Redesigning a nanobody against a mycobacterial response regulator

The nanobody covers a mostly helical surface on a response regulator receiver and ANTAR domain protein from Mycobacteriaceae. Phenylalanines and aliphatic side chains form a hydrophobic patch there, with arginines, glutamates and a lysine nearby.

Target sequence: MIKIDDIQDEVRWPDYCREVATTTPIRSVLSFQLFADHRAMGALNFYAQTADVFDSAAVEAGMVVATHVALAWNLARRDQQFRSALATRDIIGQAKGMFMERFKIDAVQAFEVLKRLSQNSNTPLVDIAQEIVRSEHRGCAGDN

Starting nanobody sequence: EVQLVESGGGLVQAGGSLRLSCVASGIDSPLLGSAWYRQPPGNERDWVATILDDNTNYADSVKGRFTVSRDNAKNTLYLQMNSLEPEDTATYYCWDVRVMIWGQGTLVTVSS

Predicted complex (target, then binder):
């Protein structure tokens, strides 16, 4: 937590405070760092145009809000990571299926082809898989 | 620009042999996986053979008569076709996993 009672009197960050004082009407700041997995993932900042607005009751209320925001953010982030992992598995599965059909090979061999294409081109596996699926659609539509 | 060019097709008597070539141009990466397909007149494109590293696989109708091979130094895929039958008459296409396109094809006609 960082609290600045008056931006004009703050000495810890002179360049920041000078910039804020000259470009904004902000006089007081209360900032909470938001963490996920022991890493800083963002901040929740409160600003006021009056100095000395953030008393001990305001700090306590701000901490409760920051805790709830951090919890909600971590839950949303985990859900998005899970959905992204599912989408990645789907596109890789489509590319494997295409190679199994195109080469008349099993899924293990198809995945090894995908891996080697990724390695040889220094391109992420999911991006190789996406290009393969896109190229099959182009081949079907315009191939003669 | 990247291209696949098939060659070596032509007219041959039943029981004869041909060697098809497929050259990939405009690409520097090594051969990885390739396949031969054929399209008989008025029919769908059928799988003939696959080469993937040291592994080869063949359609039952060509097994023992056709051999797929490659020359990595020339970036070229080959199809050796022996004991040709009239049913082998088709336009032959190659497909290469590095480029994911079809060539224009080369026509093979086997006369009885």

All structures and effects described here come from computation, not from experiment. Numbering is sequential along each chain rather than by an antibody scheme. Each variant is built on the best design so far, the incumbent, and compared with it.

1. A35M/T50I/N55T is predicted to destabilize the complex. In the starting nanobody, A35 and T50 rest against target F103, T50 also hydrogen bonds to its backbone, and N55 has no consistent partner. The variant cannot be placed reliably, so its contacts are unknown. Isoleucine lacks threonine's hydroxyl and methionine needs more room than alanine, but this variant cannot separate those effects.

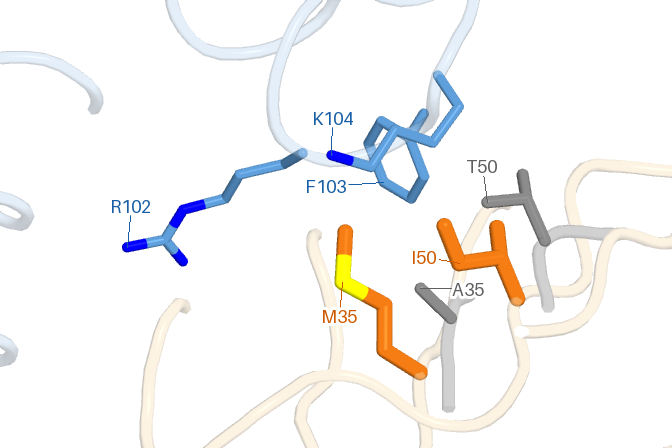
T50I and A35M beside target R102, F103 and K104, with old side chains in gray, new ones in orange and target residues in blue. Here and below, any dashes link polar atoms that lie close in one sampled model; only those that persist from model to model count as bonds in the text.

2. L52R is modelled as a far weaker binder than the incumbent. L52, in CDR2, lies against target I105 and V113, and with arginine there no dependable binding mode emerges. A charged group is probably a poor match for these hydrophobic neighbours.

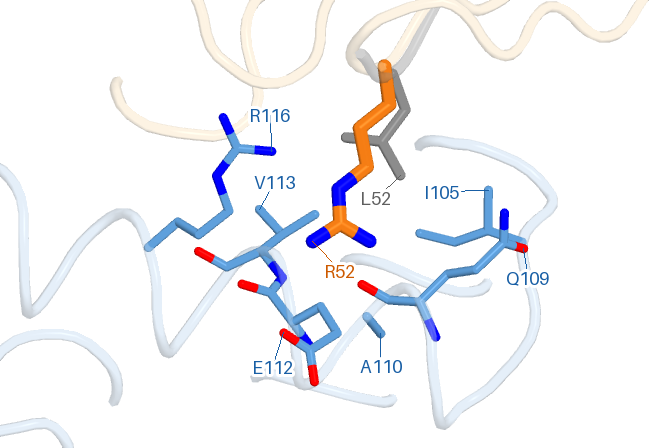
L52R laid onto the earlier design's pose, near target I105, Q109, E112, V113 and R116.

3. With A35M alone, predicted affinity sinks below the incumbent's. The CDR1 alanine touches target F103, whereas the methionine variant has no trustworthy placement. The likely reason is too little space for a long side chain. This mutation is enough to do harm, which leaves the individual effects of T50I and N55T open.

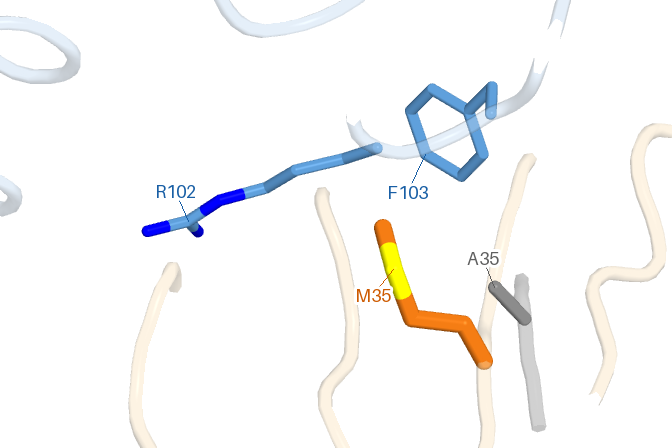
A35M next to target R102 and F103.

4. L32Y is expected to bind about as well as the incumbent. Tyrosine at this CDR1 position keeps leucine's packing against target R116 and L117 and adds a hydrogen bond to the L117 backbone. That bond may only repay the cost of taking the hydroxyl out of water, and the mutation is not kept.

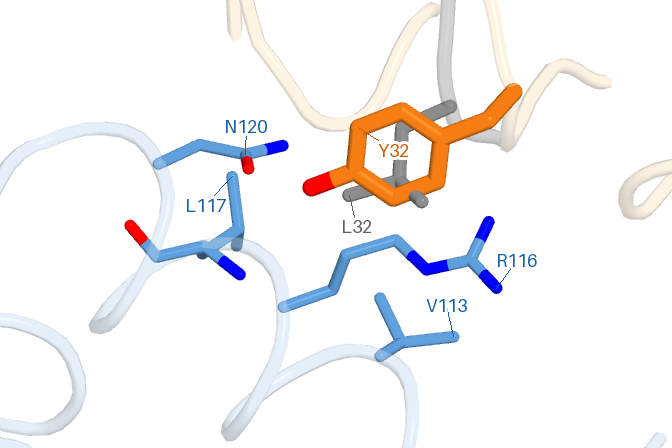
L32Y with target V113, R116, L117 and N120.

5. The L52V mutant is predicted to bind much as the incumbent does. Valine gives up leucine's contacts with target I105 and V113 and meets F103 instead. One hydrophobic fit apparently substitutes for another, and the starting design stays.

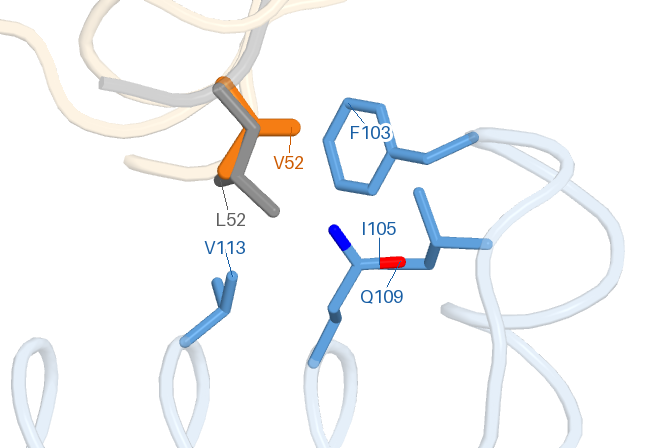
L52V among target F103, I105, Q109 and V113.

6. L32W shows better computed binding and becomes the incumbent. Tryptophan retains the contacts with target R116 and L117 and also reaches V113, although nanobody W95 loses touch with target M98. The broad indole plausibly covers this stretch of helix more fully than leucine or tyrosine does.

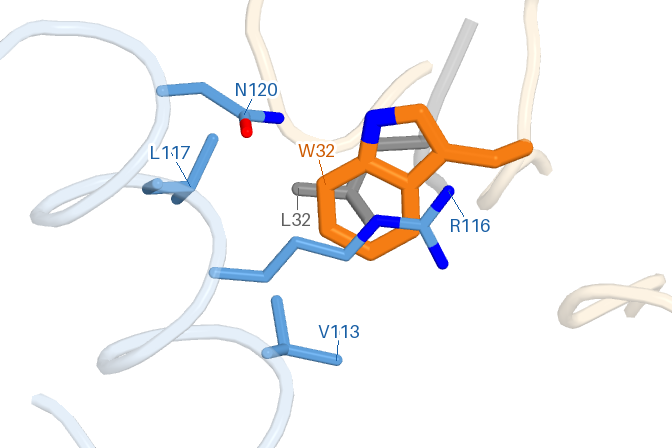
L32W alongside target V113, R116, L117 and N120.

7. L52Y destabilizes the modelled complex and is set aside. In the new incumbent, L52 contacts target I105, Q109 and V113, while tyrosine keeps only Q109 and V113. Its rigid ring may be unable to settle against I105, leaving that hydrophobic side chain less well covered.

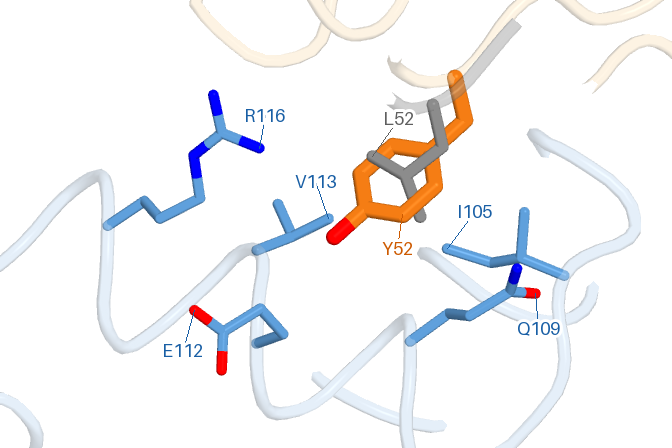
L52Y near target I105, Q109, E112, V113 and R116.

8. G33L/D96S/V97A is predicted to be about as effective a binder as the incumbent, and is not adopted. In CDR1, G33 only grazes target F103, whereas leucine packs against F103 and V113. In CDR3, shrinking V97 to alanine surrenders those same target residues and keeps L117, while position 96 remains marginal. Nanobody L52 also loses target V113, and M100 loses target S135. Gains and losses may simply cancel.

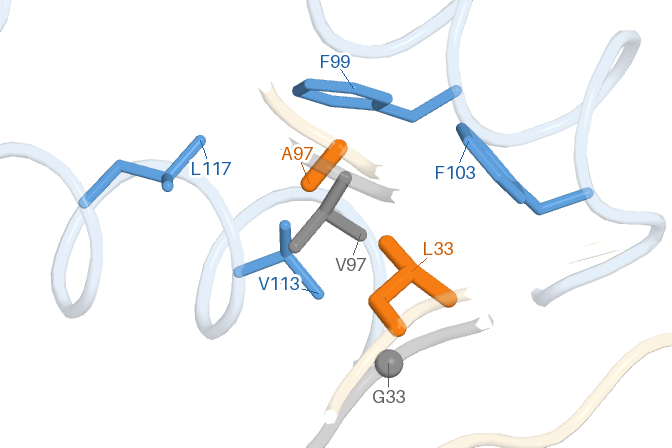
V97A and G33L with target F99, F103, V113 and L117.

9. The predicted affinity of M100R rises above the incumbent's, so it is carried forward with L32W. The CDR3 methionine lies against target F99, I132 and S135. Arginine keeps I132 and forms a salt bridge with target E131. Elsewhere, nanobody L52 gains target F103 and V97 loses target V113. The charge pair is the likeliest source of the gain, with arginine's aliphatic stem preserving some packing.

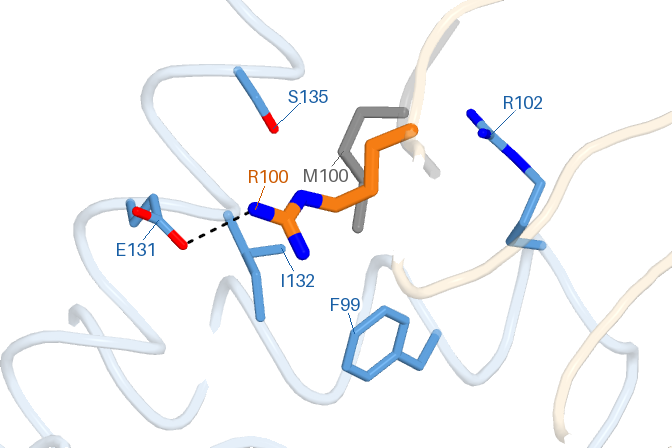
M100R beside target F99, R102, E131, I132 and S135.

10. D53S is expected to bind about as tightly as the incumbent. The CDR2 aspartate's salt bridge with target R116 becomes a hydrogen bond from serine. A neutral polar partner seems sufficient for this arginine, but with nothing gained, D53 stays.

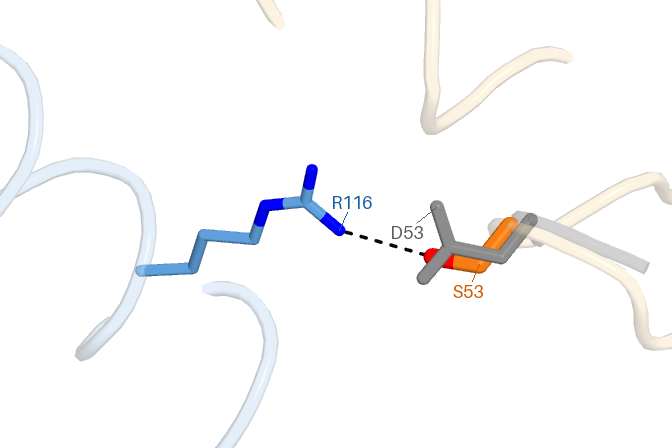
D53S and target R116.

11. The V97F mutant is predicted to bind far less avidly than the incumbent. Phenylalanine keeps valine's contacts with target F99, F103 and L117 and adds I105 and V113. However, nanobody L52 trades target F103 and I105 for Q109, and framework W102 comes off target R102. The ring probably overfills the centre of the interface and displaces its neighbours, so a residue can touch more of the target while the design gets worse.

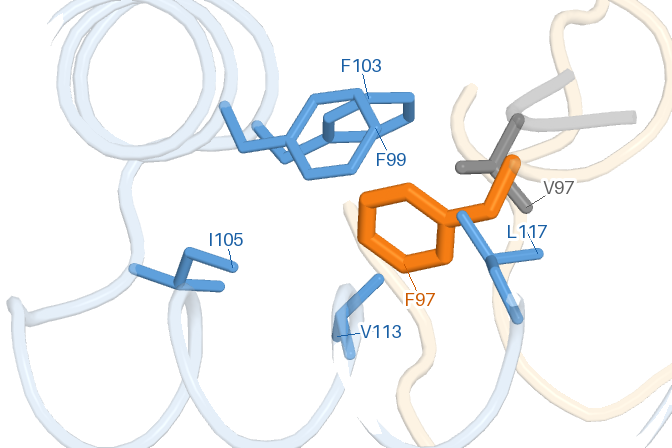
V97F among target F99, F103, I105, V113 and L117.

12. L52Y, now on the incumbent carrying R100, shows far poorer computed binding. Leucine here contacts target F103, I105 and V113, and tyrosine holds only V113. Nanobody V97 regains target V113, but that apparently cannot make up for the lost hydrophobic packing.

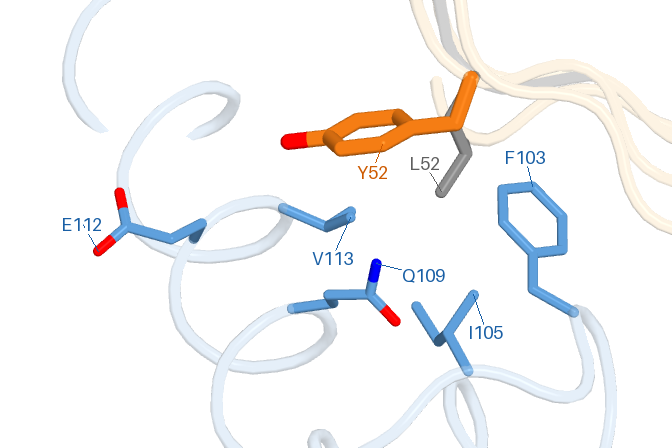
L52Y with target F103, I105, Q109, E112 and V113.

13. G33L alone leaves the predicted stability of the complex about unchanged, and the incumbent stands. Leucine replaces glycine's glancing contact with packing against target F103 and V113, and nanobody R100 picks up target S135. Meanwhile, nanobody L52 loses target F103, I105 and V113. The two leucines appear to compete for the same patch.

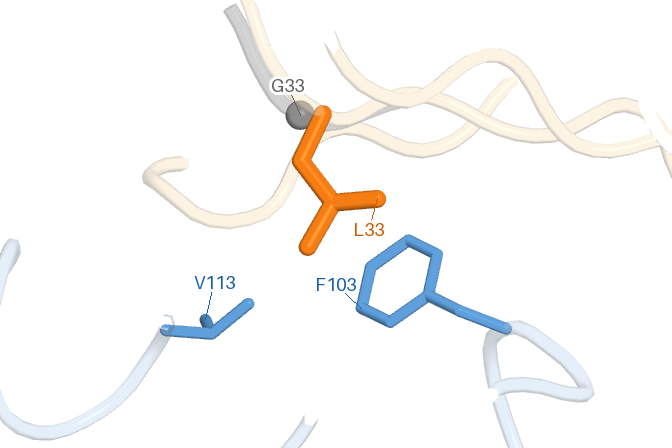
G33L next to target F103 and V113.

14. W32L/G33L/N55S is modelled as a weaker binder than the incumbent. L32 touches target V113, R116 and L117 as tryptophan does, L33 packs against target F103, I105 and V113, and S55 brushes target Q109. The nanobody also shifts: its L52 exchanges target F103 and I105 for Q109, R98 settles on target L117, and R100 leaves target I132. Losing the indole's area would fit variant 6, but the other mutations and the shift prevent a firm attribution.

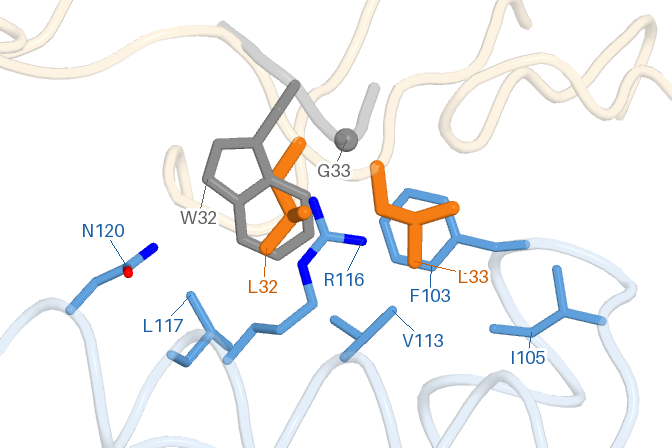
W32L and G33L near target F103, I105, V113, R116 and L117.

15. The predicted affinity of G33L/L52Y/R98Q rises above the incumbent's, and all three mutations are kept. L33 packs against target F103 and V113, where glycine offers almost nothing. Y52 leaves target F103 and I105, keeps V113 and adds Q109. In CDR3, Q98 lacks arginine's faint contact with target L117, and R100 loses target I132. Perhaps L33 covers the F103 surface that tyrosine vacates, making the pair complementary. R98Q is never tested alone, however, and the contacts do not reveal its contribution.

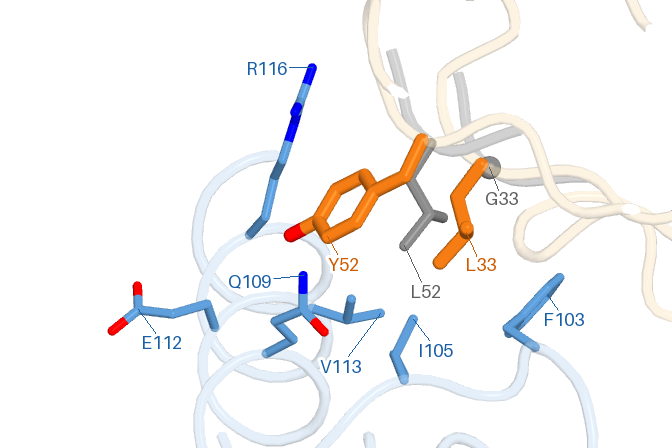
L52Y and G33L with target F103, I105, Q109, V113 and R116.

The best design overall is L32W/G33L/L52Y/R98Q/M100R. It is predicted to bind far better than the starting nanobody, and its interface is modelled with confidence.

Final sequence: EVQLVESGGGLVQAGGSLRLSCVASGIDSPLWLSAWYRQPPGNERDWVATIYDDNTNYADSVKGRFTVSRDNAKNTLYLQMNSLEPEDTATYYCWDVQVRIWGQGTLVTVSS

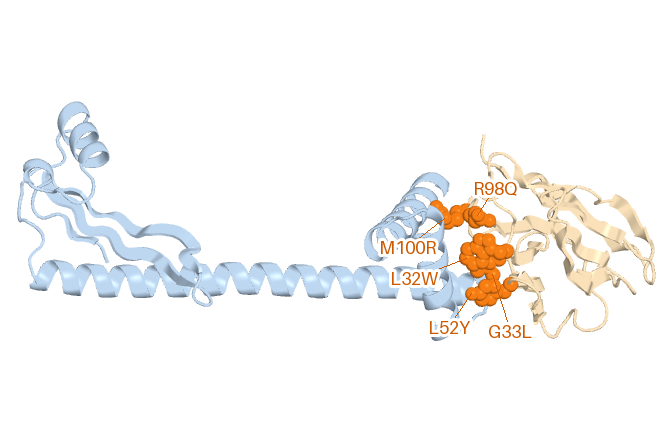
The whole final complex, with the target in pale blue, the nanobody in pale orange and side chains that differ from the start as orange spheres.

For this target, the predictions favor close hydrophobic coverage of F103 and the nearby V113 and L117. Nanobody L33, A35, T50, W95 and V97 gather around target F103, while a broad tryptophan at position 32 spans target V113, R116 and L117. Nanobody Y37 and T50 hydrogen bond to the target backbone at R102 and F103, and framework W47 and W102 lie against target K104 and R102, respectively, though none of these is tested individually. Among the charged target residues, E131 is well served by arginine at nanobody position 100, and R116 by either aspartate or serine at position 53.

The predictions argue against extra bulk at nanobody positions 35 and 97, and against arginine at 52. Positions 33 and 52 are best chosen together: with glycine at 33, an aliphatic leucine or valine suits 52, and tyrosine there is favored only in the company of L33 and Q98.